Q: The target is a bacterial YdhG-like domain-containing protein: MNQDLQEYINTYGADIQNLFTELRKLIFQSVSTEIDKELWAKLPSFYVGKNFIRIIPFKDHINIEASAIMEHKKELDNFKLTPRGMLQLYAHQAIPYNVLQTILKKTLAG
The starting minibinder is: MSERIRELLRRVVVADNREAKEILKEIEREFPEELEAAMKEVLEEQADKDTEEAAILKNFAETALAKASQ

Predicted starting complex, target first:
């Protein structure tokens, strides 16, 4: 893990750090190709070509930006989507691993 | 701040991180004397907001100010 990214995430509580760690694992598991990591403005982003996932952490939740989220809206009806279509995952929610993995694979494949 | 900088900030709100870097370079090139004051104004405007847009703008402004201080 990039040290600047680690330092940034360490400013959040343990629950958010754990959630980020799980999301990072899912992102890396979603493709067999190398992911370009980009930490700019302290918002982690993960690229395959022009396709990206962006993570926006907050005190008690993480917003996930991924282009395929809206295609799977029905499968995410237990979760909040922001007006811009980002998925909100609260620290104490069960991660929807199956649908999220599908979303991440579709987003990074283009 | 000038209206041109506000237009560029509206583009930052919908930009990915790579695009935001290019927008910052444009502000640095075209408005070197206004940059610091404009970014401080962004931080003040967004300070109490908890939206994804505010998070993007605050991180953009913090990055710009940190870079300018080097």
């Amino acid at each position: 893990m990039n040290q600047d990214l680690q330092e940034y995430i360490n400013t959040y509580g343990a629950d958010i750090q754990n959630l980020f760690t799980e999301l990072r694992k899912l992102i890396f598991q979603s493709v067999s190709t190398e992911i370009d990591k980009e930490l700019w403005a302290k918002l982690p982003s993960f690229y395959v070509g022009k396709n990206f996932i962006r993570i926006i952490p907050f005190k008690d939740h993480i917003n996930i930006e991924a282009s395929a989220i809206m295609e799977h809206k029905k499968e995410l009806d237990n979760f909040k989507l922001t007006p811009r279509g980002m998925l909100q995952l609260y620290a104490h929610q069960a991660i929807p691993y199956n649908v999220l993995q599908t979303i991440l694979k579709k987003t990074l494949a283009g | 701040m000038s209206e041109r900088i506000r237009e560029l900030l509206r583009r930052v709100v919908v930009a990915d991180n790579r695009e935001a870097k290019e927008i910052l370079k444009e502000i640095e090139r075209e408005f070197p004397e206004e940059l610091e004051a404009a970014m401080k104004e962004v931080l003040e405007e967004q300070a109490d907001k908890d939206t994804e847009e505010a998070a993007i703008l605050k991180n953009f402004a913090e990055t710009a100010l940190a870079k300018a201080s080097q």

A: All structures and binding outcomes here are computed predictions, not laboratory measurements.

Q: Does the binder edit A15G make association with the target less stable?

A: No, predicted association becomes more stable. This loop position keeps its backbone hydrogen bond to target Arg54, while binder Asn17 loses one to target Tyr47. The contacts don't explain the gain, though glycine may let the loop settle more comfortably. This design becomes the parent for the next trial.

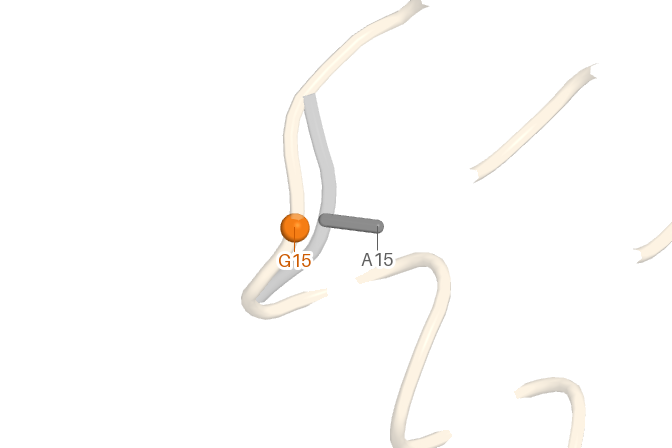
A15G, with no target residue near enough to draw; close-ups show old side chains in gray, new ones in orange and target residues in blue. Each close-up shows one of several predicted models, with close polar atoms joined by dashes; a bond that most other predictions lack is treated as absent in the text.

Q: With V13A/E62M, is binding tightened or loosened?

A: Greatly loosened, by the look of the prediction, which finds no reliable binding position. In the parent, Val13 in helix 1 makes a backbone hydrogen bond to target Arg84, and Glu62 in helix 4 forms a salt bridge with target Lys42. Methionine cannot supply that charge, but either edit could be responsible.

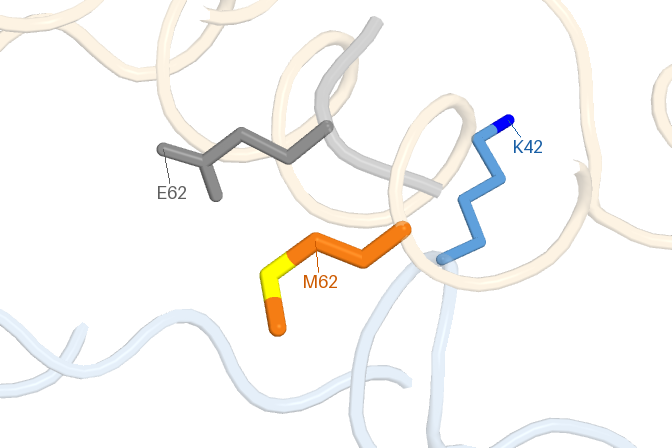
E62M with target Lys42.

Q: Is I56W tolerated without loss of affinity?

A: No, much predicted affinity is lost, and the binder's placement becomes uncertain. Binder Ile56, in helix 4, rests against the target's Leu43 and Ile56. Tryptophan is probably too bulky for that hydrophobic spot.

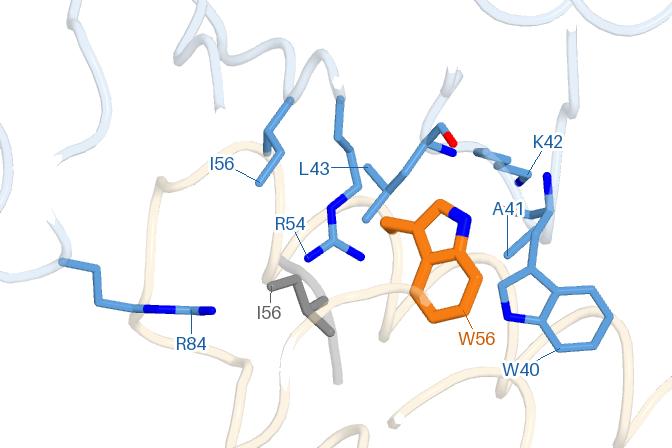
I56W overlaid on the parent's pose, near target Leu43, Arg54 and Ile56.

Q: Rate E52M: helps, hurts, or neutral?

A: It hurts badly in the model, leaving no convincing complex. Glu52, in helix 4, hydrogen-bonds to target Asn63 and Thr82 and lies against Thr82, Arg84 and Met86. Methionine offers similar length without the carboxylate, suggesting that the polar contacts matter.

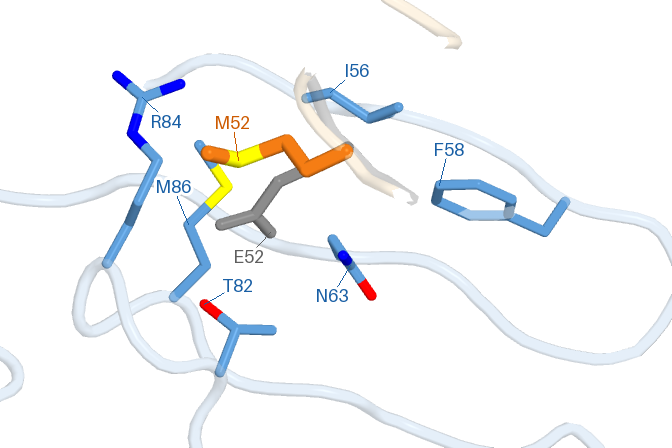
E52M overlaid on the parent's pose, near target Asn63, Thr82, Arg84 and Met86.

Q: Does E53Q make the association less stable?

A: Yes, predicted stability drops sharply, with no dependable docking. Glu53, in helix 4, leans on target Arg84. Glutamine has nearly the same shape, so lost charge attraction may matter, although that contact alone hardly explains so large a drop.

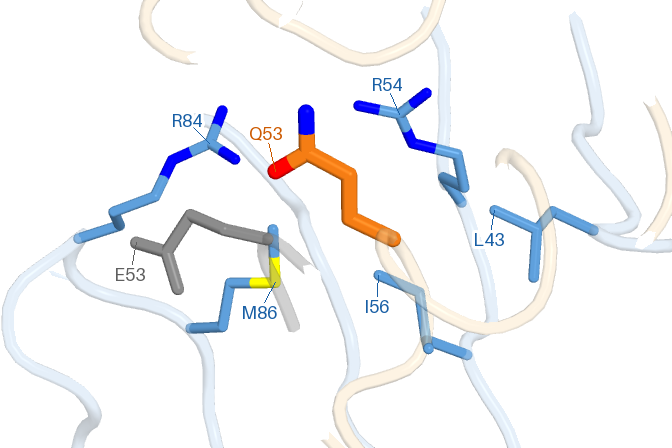
E53Q overlaid on the parent's pose, near target Arg54 and Arg84.

Q: With R18L/E62D, is binding tightened or loosened?

A: Much loosened, it appears, as the model cannot place the binder with confidence. Arg18, in helix 2, forms salt bridges with target Asp36 and Glu38, rests on Tyr47 and hydrogen-bonds to the Gly49 backbone. Leucine has neither its charge nor its donors, and the shorter Asp62 might fall short of target Lys42. The effects can't be separated.

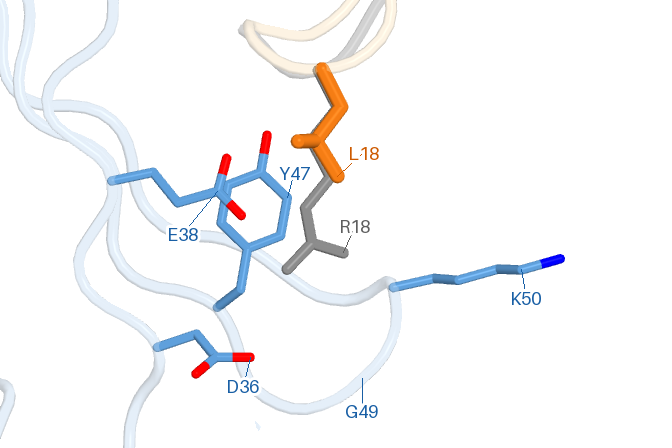
R18L overlaid on the parent's pose, near target Asp36, Glu38, Tyr47 and Gly49.

Q: Is A20G/E52D tolerated without loss of affinity?

A: Yes, and predicted affinity even improves. In helix 2, Ala20 rested on target Trp40, which Gly20 only grazes. Asp52 keeps the carboxylate and stays with target Thr82 and Met86, but gives up the Asn63 hydrogen bond and Arg84 contact. Binder Asn17 regains its backbone bond to target Tyr47, while binder Arg18 loses its bridge to target Glu38. Smaller side chains may seat the binder better, but neither edit can be credited alone. Both enter the parent.

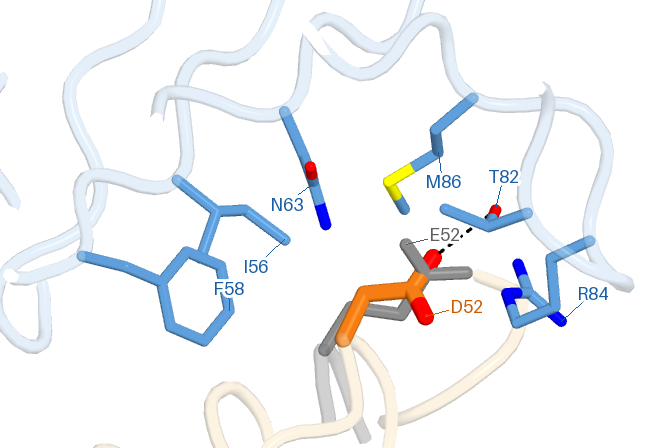
E52D with target Asn63, Thr82, Arg84 and Met86.

Q: Rate D16A/K21N: helps, hurts, or neutral?

A: It hurts severely, with no trustworthy complex predicted. Loop residue Asp16 hydrogen-bonds to target Tyr47 and sits against Tyr47 and Phe52. Lys21, in helix 2, pairs with target Glu38 and lies along Trp40. Alanine cannot make that hydrogen bond, nor asparagine that salt bridge, so either loss could matter.

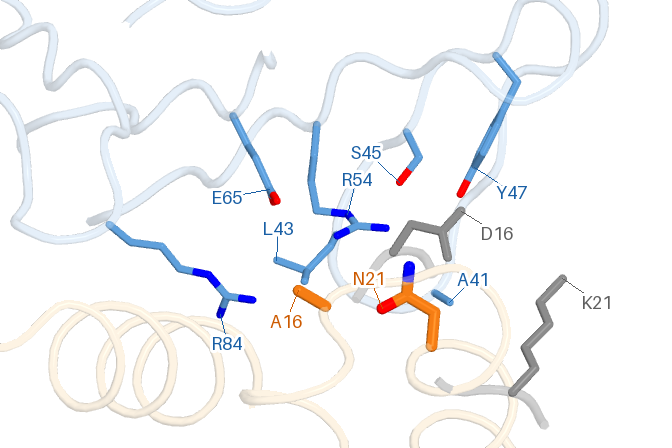
D16A/K21N with target Ser45, Tyr47 and Arg54 among the residues drawn.

Q: Does A55V make the association less stable?

A: No, the modelled association becomes more stable. Ala55, in helix 4, touched target Phe58, whereas valine also reaches target Ile56. Its branched side chain probably fills this hydrophobic patch better. Although binder Asn59 loses contact with target Lys42, Val55 joins the parent.

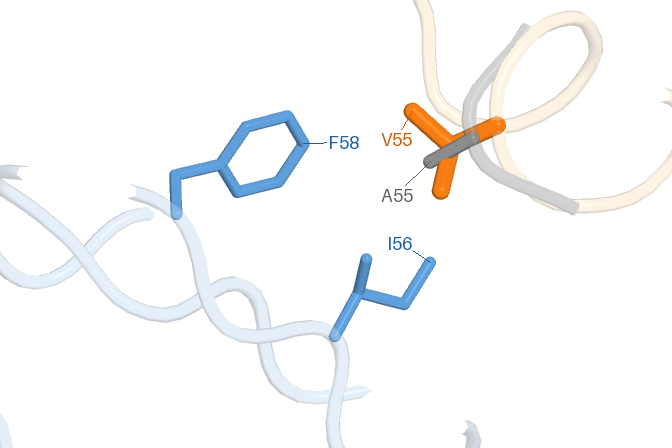
A55V with target Ile56 and Phe58.

Q: With D16M/V55K, is binding tightened or loosened?

A: Loosened a great deal, judging by a prediction with no reliable arrangement of the pair. Methionine cannot reproduce Asp16's hydrogen bond to target Tyr47, and lysine brings a charge to where Val55 meets target Ile56 and Phe58. Either could be the cause.

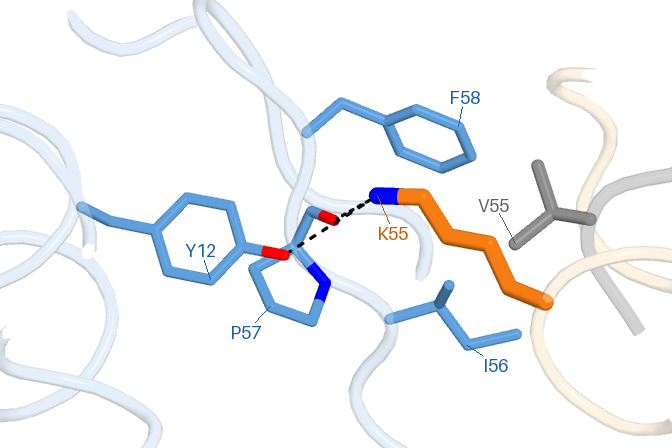
V55K with target Tyr12, Ile56, Pro57 and Phe58.

Q: Is N17L tolerated without loss of affinity?

A: No, computed affinity falls steeply. Asn17, in helix 2, hydrogen-bonds to target Glu38, Ser45, Arg54 and the Leu43 backbone. Leucine fits against target Glu38, Leu39, Trp40 and Ser45, but keeps only the backbone bond to Tyr47. New contacts elsewhere, including binder Leu24 with target Trp40, apparently cannot replace that polar network.

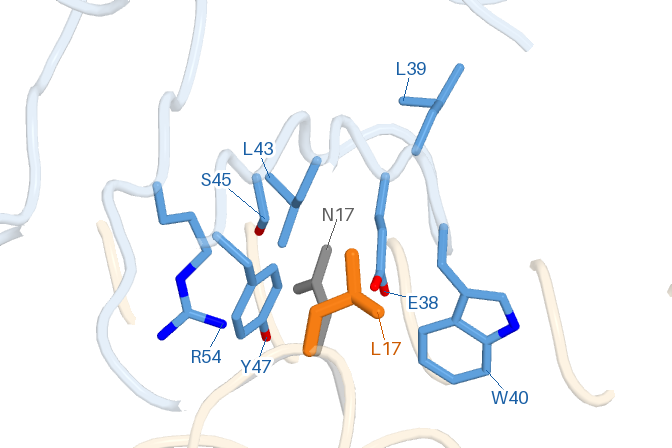
N17L with target Glu38, Trp40, Leu43, Ser45 and Arg54.

Q: Rate E53Q/N59D: helps, hurts, or neutral?

A: It hurts, according to the model. Gln53 sits more closely against target Arg84 than Glu53 did. In helix 4, Asn59 hydrogen-bonded to the backbone of target Ala41, whereas Asp59 shifts to the Lys42 and Leu43 backbone. Binder Arg18 swaps target Asp36 for Glu38, and binder Val13 loses its bond to target Arg84. The drop is milder than with E53Q alone, but the parent has changed, so Asp59's role is unclear.

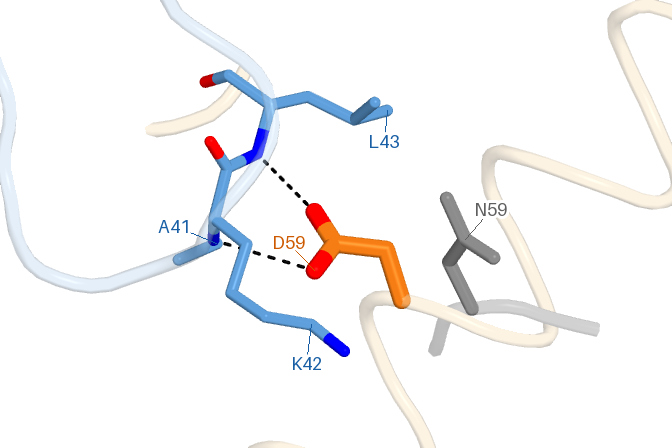
N59D with target Ala41, Lys42 and Leu43.

Q: Does D52F/T63Y make the association less stable?

A: Yes, far less stable in the prediction. In the current parent, Asp52 hydrogen-bonds to both Asn63 and Thr82 of the target. Phenylalanine loses those bonds, though it lies against target Ile56, Arg84 and Met86. Tyr63, in helix 4, touches target Trp40 and Ala41 as threonine did. The lost bonds are a plausible cause, but tyrosine's bulk could contribute.

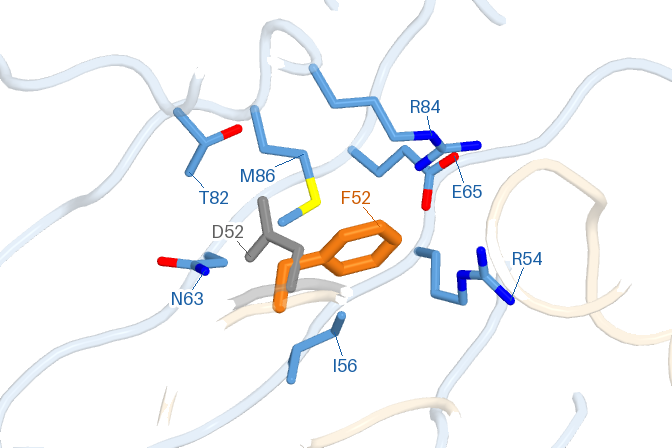
D52F with target Ile56, Asn63, Thr82, Arg84 and Met86.

Q: With D52K, is binding tightened or loosened?

A: Strongly loosened, it seems, with no credible binding position predicted. Lysine replaces the acceptor for target Asn63 and Thr82 with a long, positive side chain, which target Arg84 may also repel.

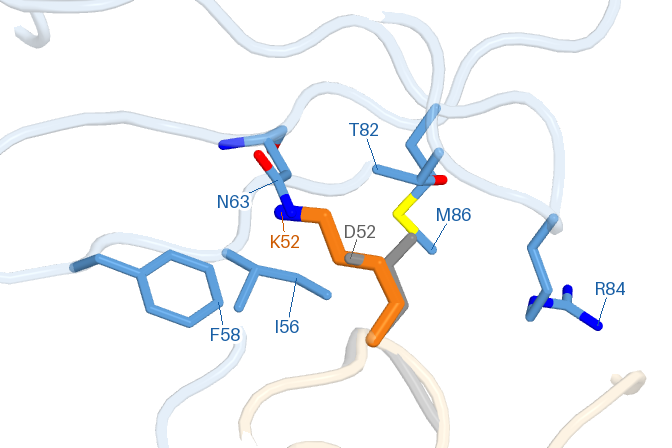
D52K overlaid on the parent's pose, near target Asn63, Thr82 and Arg84.

Q: Is G15A/R18K tolerated without loss of affinity?

A: No, the expected loss is large. Ala15 keeps the backbone bond to target Arg54. Lys18 stays against target Tyr47 but loses arginine's salt bridge to Asp36 and hydrogen bond to the Gly49 backbone. Positive charge alone may not suffice, though undoing the earlier favorable glycine edit could also contribute.

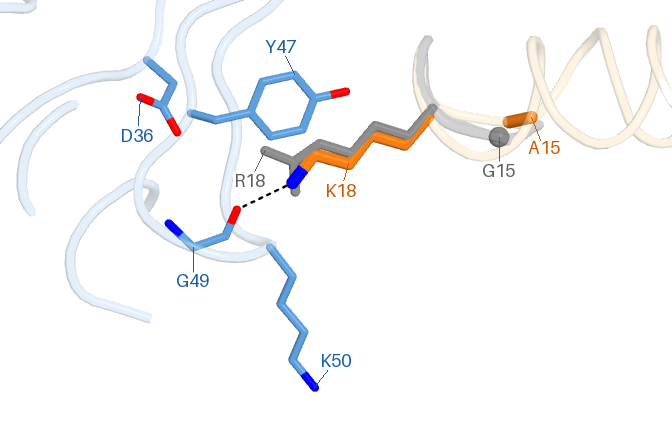
G15A/R18K with target Asp36, Tyr47, Gly49 and Lys50.

Q: Rate K21M/D52N: helps, hurts, or neutral?

A: It hurts heavily in the prediction. Met21 still lies along target Trp40 but loses the salt bridge to Glu38, which binder Arg18 picks up. Asn52 bonds to target Asn63 but no longer to Thr82. Both edits remove a charge, and neither is isolated.

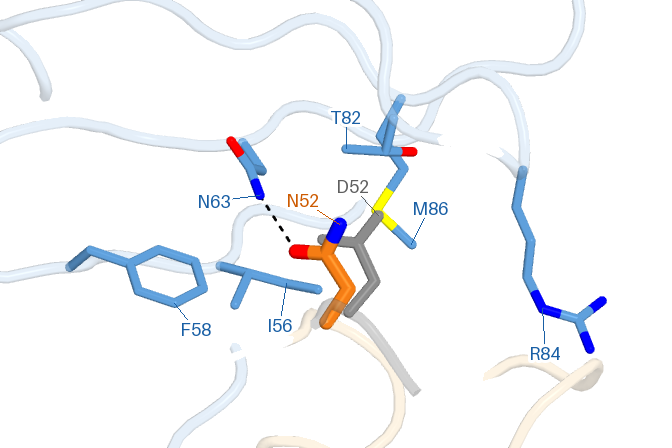
D52N with target Ile56, Asn63, Thr82 and Met86.

Q: Which design is best overall?

A: The one carrying A15G/A20G/E52D/A55V, which is predicted to bind far better than the start, with a confidently modelled interface.

Its sequence is: MSERIRELLRRVVVGDNREGKEILKEIEREFPEELEAAMKEVLEEQADKDTDEAVILKNFAETALAKASQ

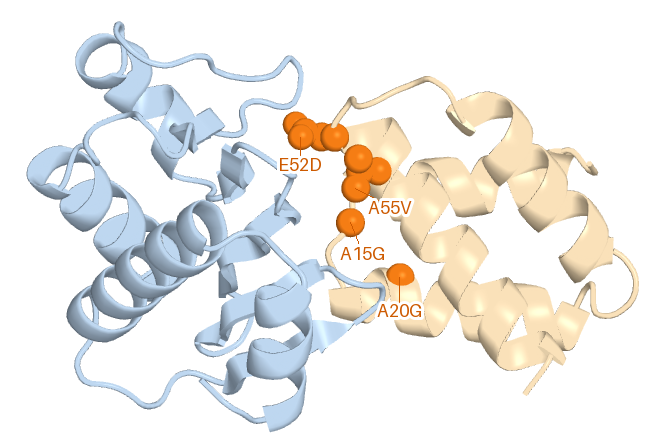
The final complex, with the target pale blue, the binder pale orange and side chains that differ from the start as orange spheres.

Q: What does this target want from a binder?

A: Around the binder's loop and helix 2, the predictions favor glycine at 15 and precise polar contacts, especially Asn17 bonding to target Glu38, Ser45 and Arg54. They also support keeping Asp16 for target Tyr47, Arg18 for target Asp36 and Lys21 for target Glu38, although these were changed only in paired edits.

Along helix 4, they favor a carboxylate at 52 facing target Asn63 and Thr82; the best design has aspartate, which arrived together with Gly20. Glu53 is best retained. Medium-sized hydrophobic side chains, the binder's Val55 and Ile56, suit the target's Ile56 and Phe58 patch. The binder's Asn59, Phe60 and Thr63 cover target Trp40 and Ala41, and its Glu62 pairs with target Lys42.

The predictions argue against hydrophobic replacements at binder positions 17 and 52, a positive charge at 52, and tryptophan's bulk at 56.